Target, a VRR-NUC domain-containing protein from Microvirga: MSAPRACTRTRKRAPRPRLPLFTGELVTAAELPDPKEIALQCALADFLTDWCRIDWEWTHFPAGELRAKRTAEKLQRMGTKPGWPDLILVSPEGVFHGLELKRRGKTLNENQEAFHARARARGWKIAVADTFDDARANLQGWGCLRIKFAEVRA

Starting design, a helical minibinder of 91 residues: MSESSKKFLEFLKSLLKDDIDPSNEEAKEYIEEIIELIEEMVEELQSFDQRKPNKYIIKILKILIMSYVSDDEEEVIEKLKELIEEIKEDK

Predicted starting complex, target first:
């Protein structure tokens, strides 16, 4: 796993453990990145850069940060496109997946709910995750990772 | 091109059309040009095998994401046109 220089917003801690690659070895959730130390979106982007299968395509949607200062005219011109998930992936078969990242205790807003409903009606797989491990579990369940992780017992 | 990819491109076009403010002619013209370029790319992508269009579809999405933040509409249009040429050259 490469260093997260481009997205680091938190203080650095002890070196992160190396993750096994295609060995069949299970990795416990305790070895996964701690979301408190790394912004969840940056951590997931770094994770996908290292571990997403090459035959999947993905991008993140840089939500709220991109929006604050657009001119009123520009916003009217483009309409409102709120509710896009934070992470968008497409499988080799062309099935779209969305992963919405929410802090614990937060719920989808009305725009996100509307987008999720429209997307699901068109065959998307959409999930909501509030921790790195939840996000990883969804990604693993979709089959987009080239490594398997075991969950840490709660 | 996979059926799921075709459905996604139609979904994108429907989102763009739904977002047009009919009282704002400049926005309407801009969105309509984007839709026309997407339609051209869909035609060019029809000849590819099942997985190859996926990377181009994500590139279209990234350009559309840029359109939310760019004040330079000509840059967005130019990047879409460049992508069409990239698709043609990949054939």
């Amino acid at each position: 796993m490469s260093a997260p220089r481009a997205c680091t917003r938190t203080r650095k801690r002890a070196p992160r453990p190396r993750l096994p690659l295609f060995t069949g070895e299970l990795v416990t959730a305790a070895e996964l990145p701690d979301p408190k130390e790394i912004a969840l979106q940056c951590a997931l982007a770094d994770f996908l850069t290292d571990w997403c299968r090459i035959d999947w395509e993905w991008t993140h949607f840089p939500a709220g940060e991109l929006r604050a200062k657009r001119t009123a005219e520009k916003l009217q011109r483009m309409g409102t496109k709120p509710g896009w998930p934070d992470l968008i992936l497409v499988s080799p078969e062309g099935v779209f997946h969305g992963l919405e990242l929410k802090r614990r205790g937060k719920t989808l807003n009305e725009n996100q709910e509307a987008f999720h409903a429209r997307a699901r009606a068109r065959g998307w797989k959409i999930a909501v995750a509030d921790t790195f491990d939840d996000a990883r579990a969804n990604l693993q369940g979709w089959g987009c990772l080239r490594i398997k992780f075991a969950e840490v017992r709660a | 091109m996979s059926e799921s990819s075709k459905k996604f491109l139609e979904f994108l076009k429907s989102l763009l059309k739904d977002d047009i403010d009919p009282s704002n002619e400049e926005a309407k013209e801009y969105i309509e040009e984007i839709i026309e370029l997407i339609e051209e790319m869909v035609e060019e992508l029809q000849s590819f095998d099942q997985r190859k269009p996926n990377k181009y579809i994500i590139k279209i999405l990234k350009i559309l994401i840029m359109s939310y933040v760019s004040d330079d509409e000509e840059e967005v249009i130019e990047k879409l046109k460049e992508l069409i040429e990239e698709i043609k050259e990949d054939k």

The site centres on a hydrophobic patch formed by the target's F61, W84, I88, V90, F96, F115 and W124, bordered by charged residues such as E57, K74, R77 and R118. The binder covers it mainly with helices 1 and 3. All structures and binding changes here come from computation, not from laboratory measurement. Each candidate is compared with the baseline, the leading design at that point.

## Candidate 1

Q: In binder helix 3, K55 touches the target's E57, I58 touches E57, T59 and V90, and I65 touches F61 and P62. What does K55R/I58M/I65F do?

A: Predicted binding is stronger, and this becomes the baseline. R55 forms a salt bridge with E57, M58 additionally reaches the target's W58 and L89, and F65 adds H60, W84 and I88. Longer or broader side chains probably fill the interface more completely, though no single change can be credited.

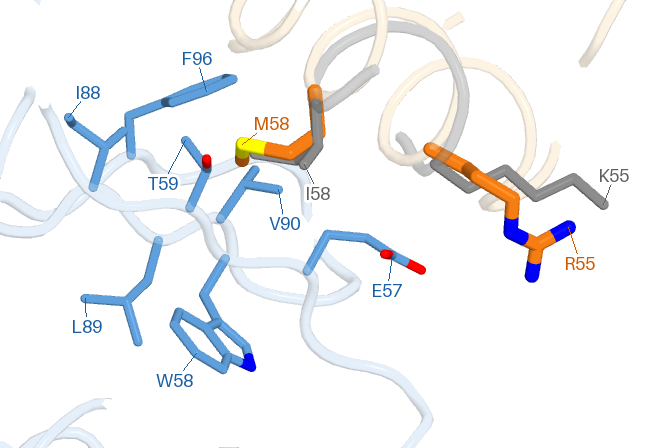
I58M and K55R beside target E57, W58, T59 and V90, with old side chains gray, new ones orange and target residues blue. In every panel, a dashed line is a polar contact in that particular model; the text counts only contacts that most of the models share.

## Candidate 2

Q: The binder's F8, in helix 1, rests on the target's W84, F96 and W124, while V69, ending helix 3, meets P62. How does F8T/V69Q fare?

A: It is predicted to bind better, and both changes are kept. T8 gives up W84 but retains the other two rings and hydrogen-bonds to W124. Q69 lies against the target's E65 and R67, with a backbone hydrogen bond to R67. Either new polar contact could account for the gain.

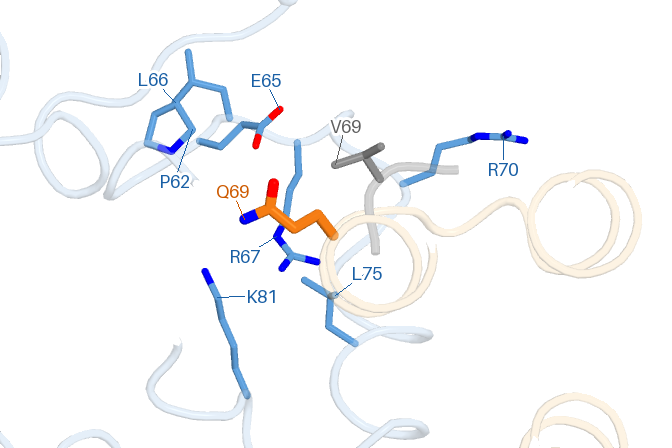
V69Q among target P62, E65, R67 and K81.

## Candidate 3

Q: Binder T8 touches the target's F96 and hydrogen-bonds to W124, and Y68 in helix 3 lies across M78, K81, P82 and W84. What follows from T8L/Y68W?

A: Predicted binding is much weaker. L8 touches only F96, W68 keeps only P82 and W84, and the salt bridge from binder D18 to target R118 disappears. Both replacements are bulkier and lack a hydroxyl, so either may fit poorly.

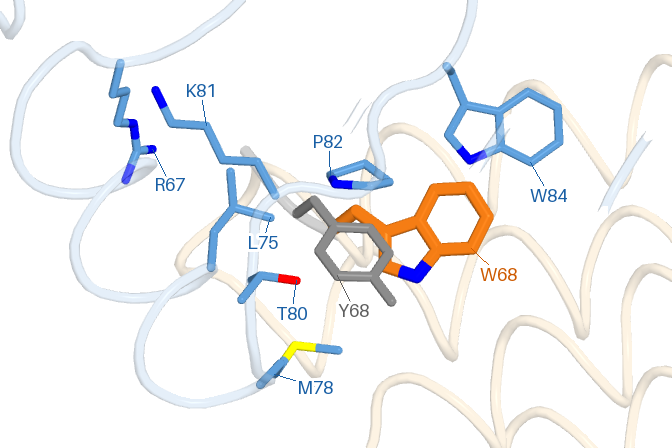
Y68W beside target M78, K81, P82 and W84.

## Candidate 4

Q: What about Y68F alone, which removes just the hydroxyl from the binder ring lying on the target's M78, K81, P82 and W84?

A: The change is predicted to be deleterious. F68 gains a backbone hydrogen bond to the target's R70 but keeps only M78 of its former partners. The hydroxyl may help seat the ring along this target loop.

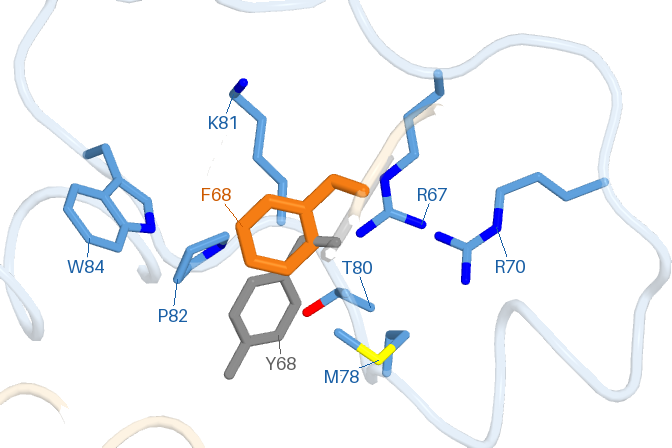
Y68F with target R70, M78, K81, P82 and W84.

## Candidate 5

Q: The binder's L16 in helix 1 has no lasting target contact, A27 in helix 2 touches target R77, and R55 pairs with target E57. What is expected of L16E/A27Q/R55P?

A: It is predicted to bind far worse, with no reliable placement on the target. Proline cannot form the salt bridge and may distort helix 3, while glutamate at 16 could disturb the binder's own packing. The three effects cannot be separated.

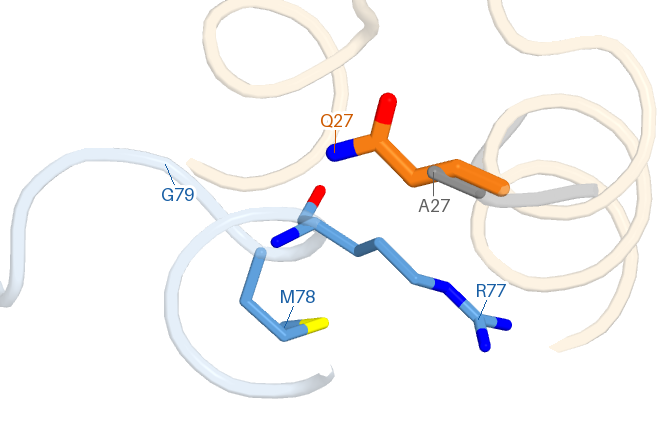
A27Q overlaid on the baseline's pose, near target R77, M78 and G79.

## Candidate 6

Q: D72 sits in the binder loop after helix 3 and makes no persistent contact with the target. Does D72Q matter?

A: Predicted binding is weaker. Q72 also stays clear of the target, while nearby binder residues Y68 and D71 lose the target's K81 and K74, respectively. Other contacts are gained, so the contacts offer no clear explanation.

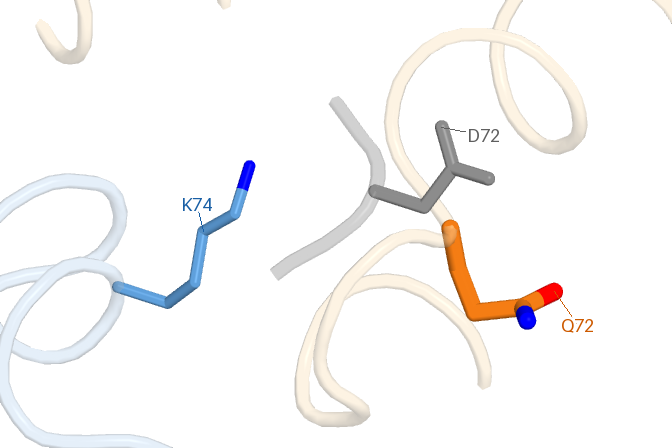
D72Q near target K74.

## Candidate 7

Q: The binder's F65 sits against the target's F61 and W84. What happens with F65R?

A: The change is predicted to be strongly deleterious, and the complex has no dependable arrangement. Arginine probably pays heavily for burying its charge among aromatic rings, where isoleucine and phenylalanine both fit.

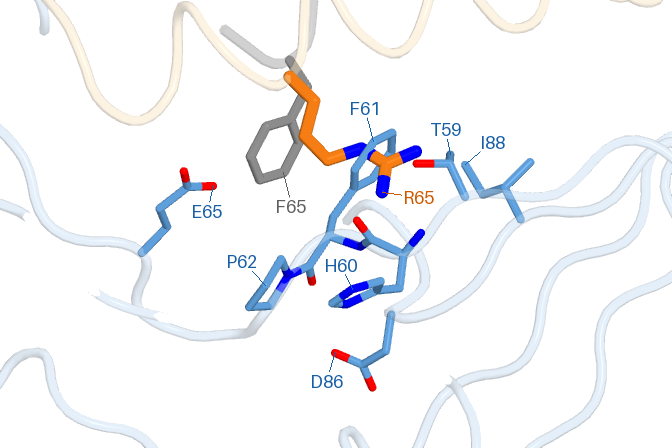
F65R placed on the baseline's pose, among target H60, F61, P62 and I88.

## Candidate 8

Q: In binder helix 1, L12 contacts the target's W84, and S14 only grazes R118 and R122. Where does L12E/S14M lead?

A: Predicted binding is far weaker, and the binder's position becomes uncertain. A carboxylate beside the hydrophobic face of W84 is the likelier cause, although S14M is not tested separately.

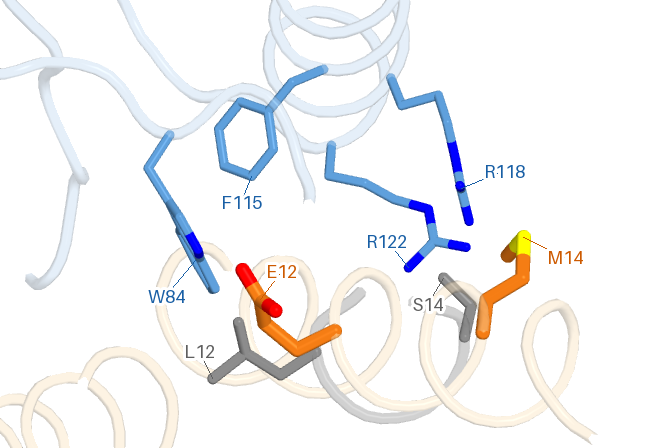
L12E and S14M overlaid on the baseline's pose, with target W84, F115, R118 and R122.

## Candidate 9

Q: Binder L61 in helix 3 touches the target's W84 and F96, Q69 meets E65 and R67, and loop residue S70 brushes R67. How does L61F/Q69A/S70T compare?

A: This candidate is predicted to bind worse. F61 additionally reaches the target's I88 and W124, but A69 has no lasting contact and T70 only skims K74. Losing the glutamine's contacts may outweigh the extra packing, or the larger ring may crowd the interface.

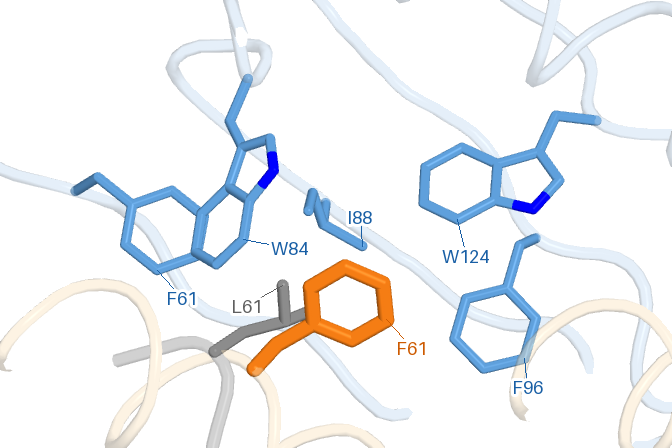
L61F among target W84, I88, F96 and W124.

## Candidate 10

Q: The binder's N54, early in helix 3, touches target V90 and hydrogen-bonds to the backbone of S91 and P92. Binder D71, in a loop, contacts target R70, T71 and K74, forming a salt bridge with R70. What does N54D/D71E do?

A: Predicted binding is much weaker, with no well-defined complex. Aspartate lacks asparagine's side-chain hydrogen-bond donor and may repel backbone carbonyls. D71E keeps its charge, but its extra length could also contribute.

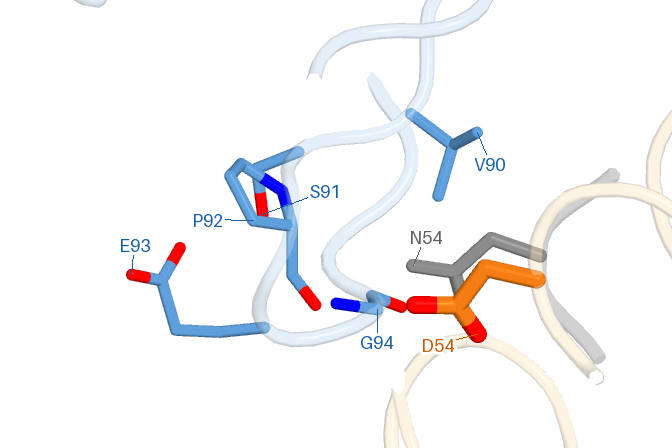
N54D set on the baseline's pose, beside target V90, S91 and P92.

## Candidate 11

Q: In binder helix 1, K7 lightly touches the target's R122, and F11 nestles among F115, R118, A119, R122 and W124. In helix 2, E26 forms a salt bridge with target R77. What about K7A/F11K/E26I?

A: The combination is predicted to be highly deleterious, and no trustworthy binding mode emerges. Lysine at 11 replaces a well-enclosed ring with a positive charge near two arginines, which seems the main problem. The salt bridge removed by E26I may matter too.

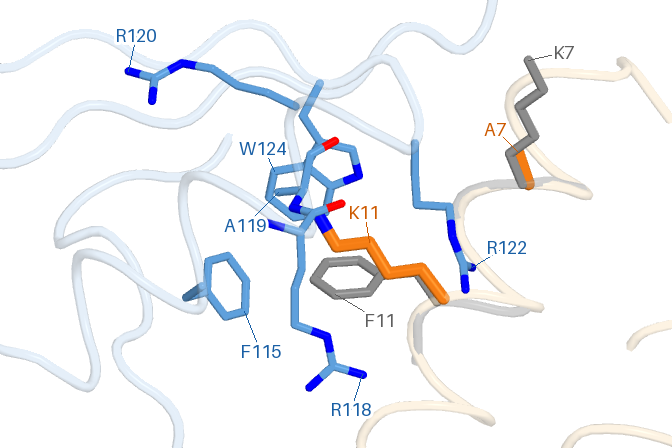
F11K and K7A overlaid on the baseline's pose, with target F115, R118, R122 and W124.

## Candidate 12

Q: The binder's small A27 touches the target's R77. What is the effect of A27R?

A: Predicted binding is stronger, and A27R joins the baseline. R27 lies against the target's M78 and hydrogen-bonds to its backbone. Its length probably lets it reach a carbonyl at the end of that target helix, despite the nearby positive R77. Binder L61 also gains target W124, and L64 gains W84.

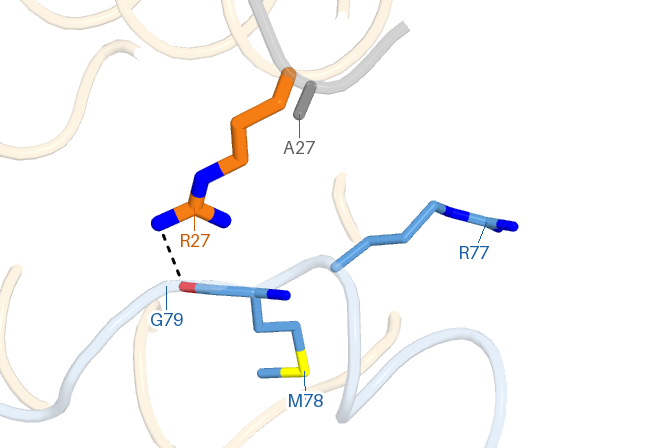
A27R beside target R77, M78 and G79.

## Candidate 13

Q: Binder D18 in helix 1 pairs with target R118, and Y30 in helix 2 has no regular target contact. Y68 now lies along the target's T80, K81, P82 and W84, with a backbone hydrogen bond to R67. How does D18E/Y30F/Y68F fare?

A: It is predicted to bind worse. E18 preserves the salt bridge and F30 remains off the target. F68 picks up M78 but loses R67, T80 and K81, and binder Q69 loses a hydrogen bond to K81. Since Y68F was unfavorable alone, it is the leading suspect.

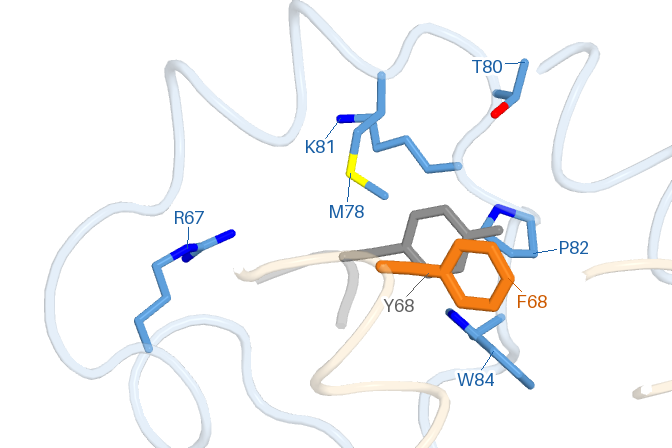
Y68F with target R67, M78, T80, K81, P82 and W84.

## Candidate 14

Q: The binder's loop residue N24 grazes target R77, Y30 makes no sustained contact, and K62 in helix 3 rests on target T59. What comes of N24E/Y30F/K62Q?

A: Predicted binding is much weaker. Yet E24 gains a salt bridge with R77 and Q62 a hydrogen bond to T59, while F30 stays off the target. A few contacts around the target's P92, E93 and V95 vanish, but these hardly explain so large a drop.

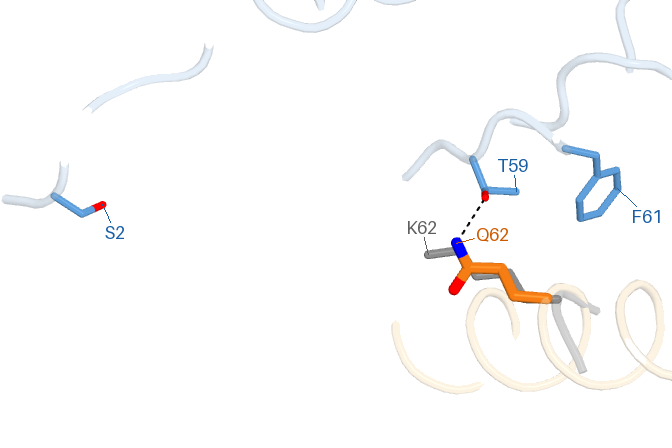
K62Q near target T59 and F61.

## Candidate 15

Q: Binder L61 now contacts the target's W84, I88, F96 and W124. What does L61A do?

A: The design is predicted to bind far worse and cannot be placed with confidence. Alanine is probably too short to reach these partners, leaving a cavity in the middle of the hydrophobic interface.

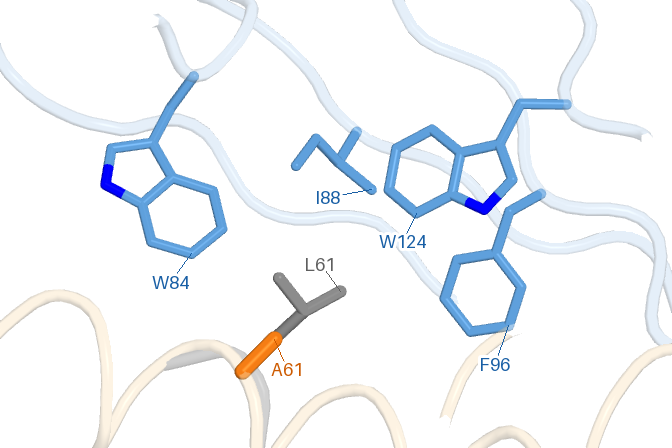
L61A overlaid on the baseline's pose, among target W84, I88, F96 and W124.

## Candidate 16

Q: The binder's M58 spans the target's E57, W58, T59, I88, L89 and V90. How does M58Q compare?

A: This change is predicted to be severely deleterious, leaving the binding geometry unresolved. Glutamine is similar in length, so polarity is the likely cause: its amide would give up water to lie against these target strands.

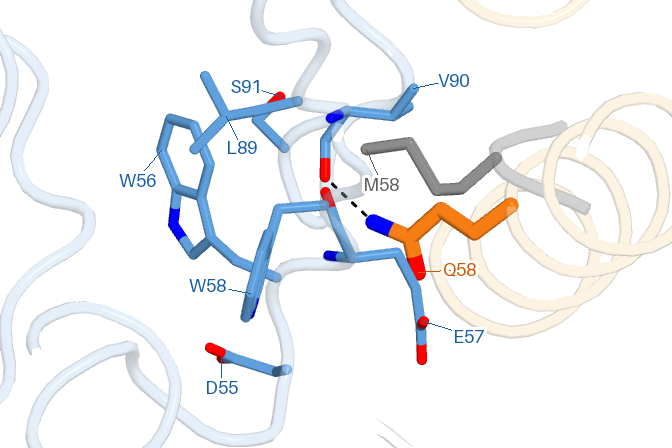
M58Q with target E57, W58, L89 and V90.

## Candidate 17

Q: Binder T8 sits against the target's F96 and W124, hydrogen-bonding to the latter. What happens with T8K?

A: Predicted binding is far weaker, and no convincing complex forms. Phenylalanine was accommodated here at the start, so burying a charge between the target's rings is a likelier explanation than size alone.

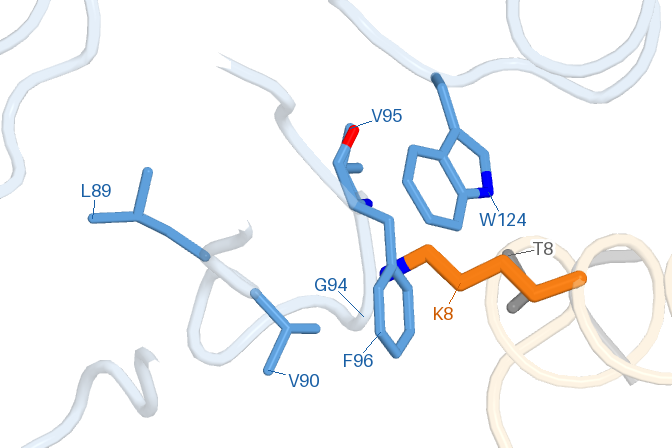
T8K placed on the baseline's pose, near target V95, F96 and W124.

## The resulting design

The best design is candidate 12, which carries F8T/A27R/K55R/I58M/I65F/V69Q. It is predicted to bind far better than the starting design, with a confidently modelled interface.

Its sequence: MSESSKKTLEFLKSLLKDDIDPSNEERKEYIEEIIELIEEMVEELQSFDQRKPNRYIMKILKILFMSYQSDDEEEVIEKLKELIEEIKEDK

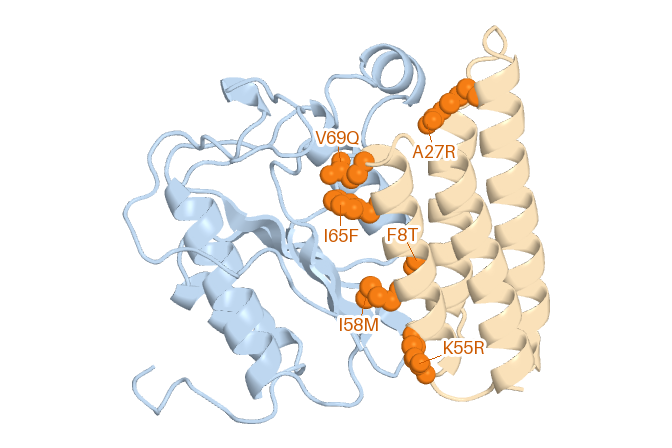
The final complex, with the target pale blue, the binder pale orange and the side chains that differ from the start as orange spheres.

The predictions favor a well-filled, uncharged core. On binder helix 3, M58 covers the target's strands, L61 sits among W84, I88, F96 and W124, and F65 meets F61 and W84. On helix 1, the ring of F11 fits between the target's F115 and W124, while the small, polar T8 hydrogen-bonds to W124.

Around that core, they favor specific polar groups: an amide at binder 54 for the backbone of target S91 and P92, arginine at 27 for the backbone of M78, an acid at 18 for R118, and tyrosine at 68 with glutamine at 69 along the loop containing K81. Support for positions 11, 18, 54 and 69 rests on contacts and combined changes.

The predictions disfavor charge at binder 8 and 65, and probably at 11, 12 and 54, along with a polar amide at 58, alanine at 61 and loss of the hydroxyl at 68. Even D72, which makes no lasting contact, is better left in place, and a new salt bridge or hydrogen bond does not guarantee stronger predicted binding.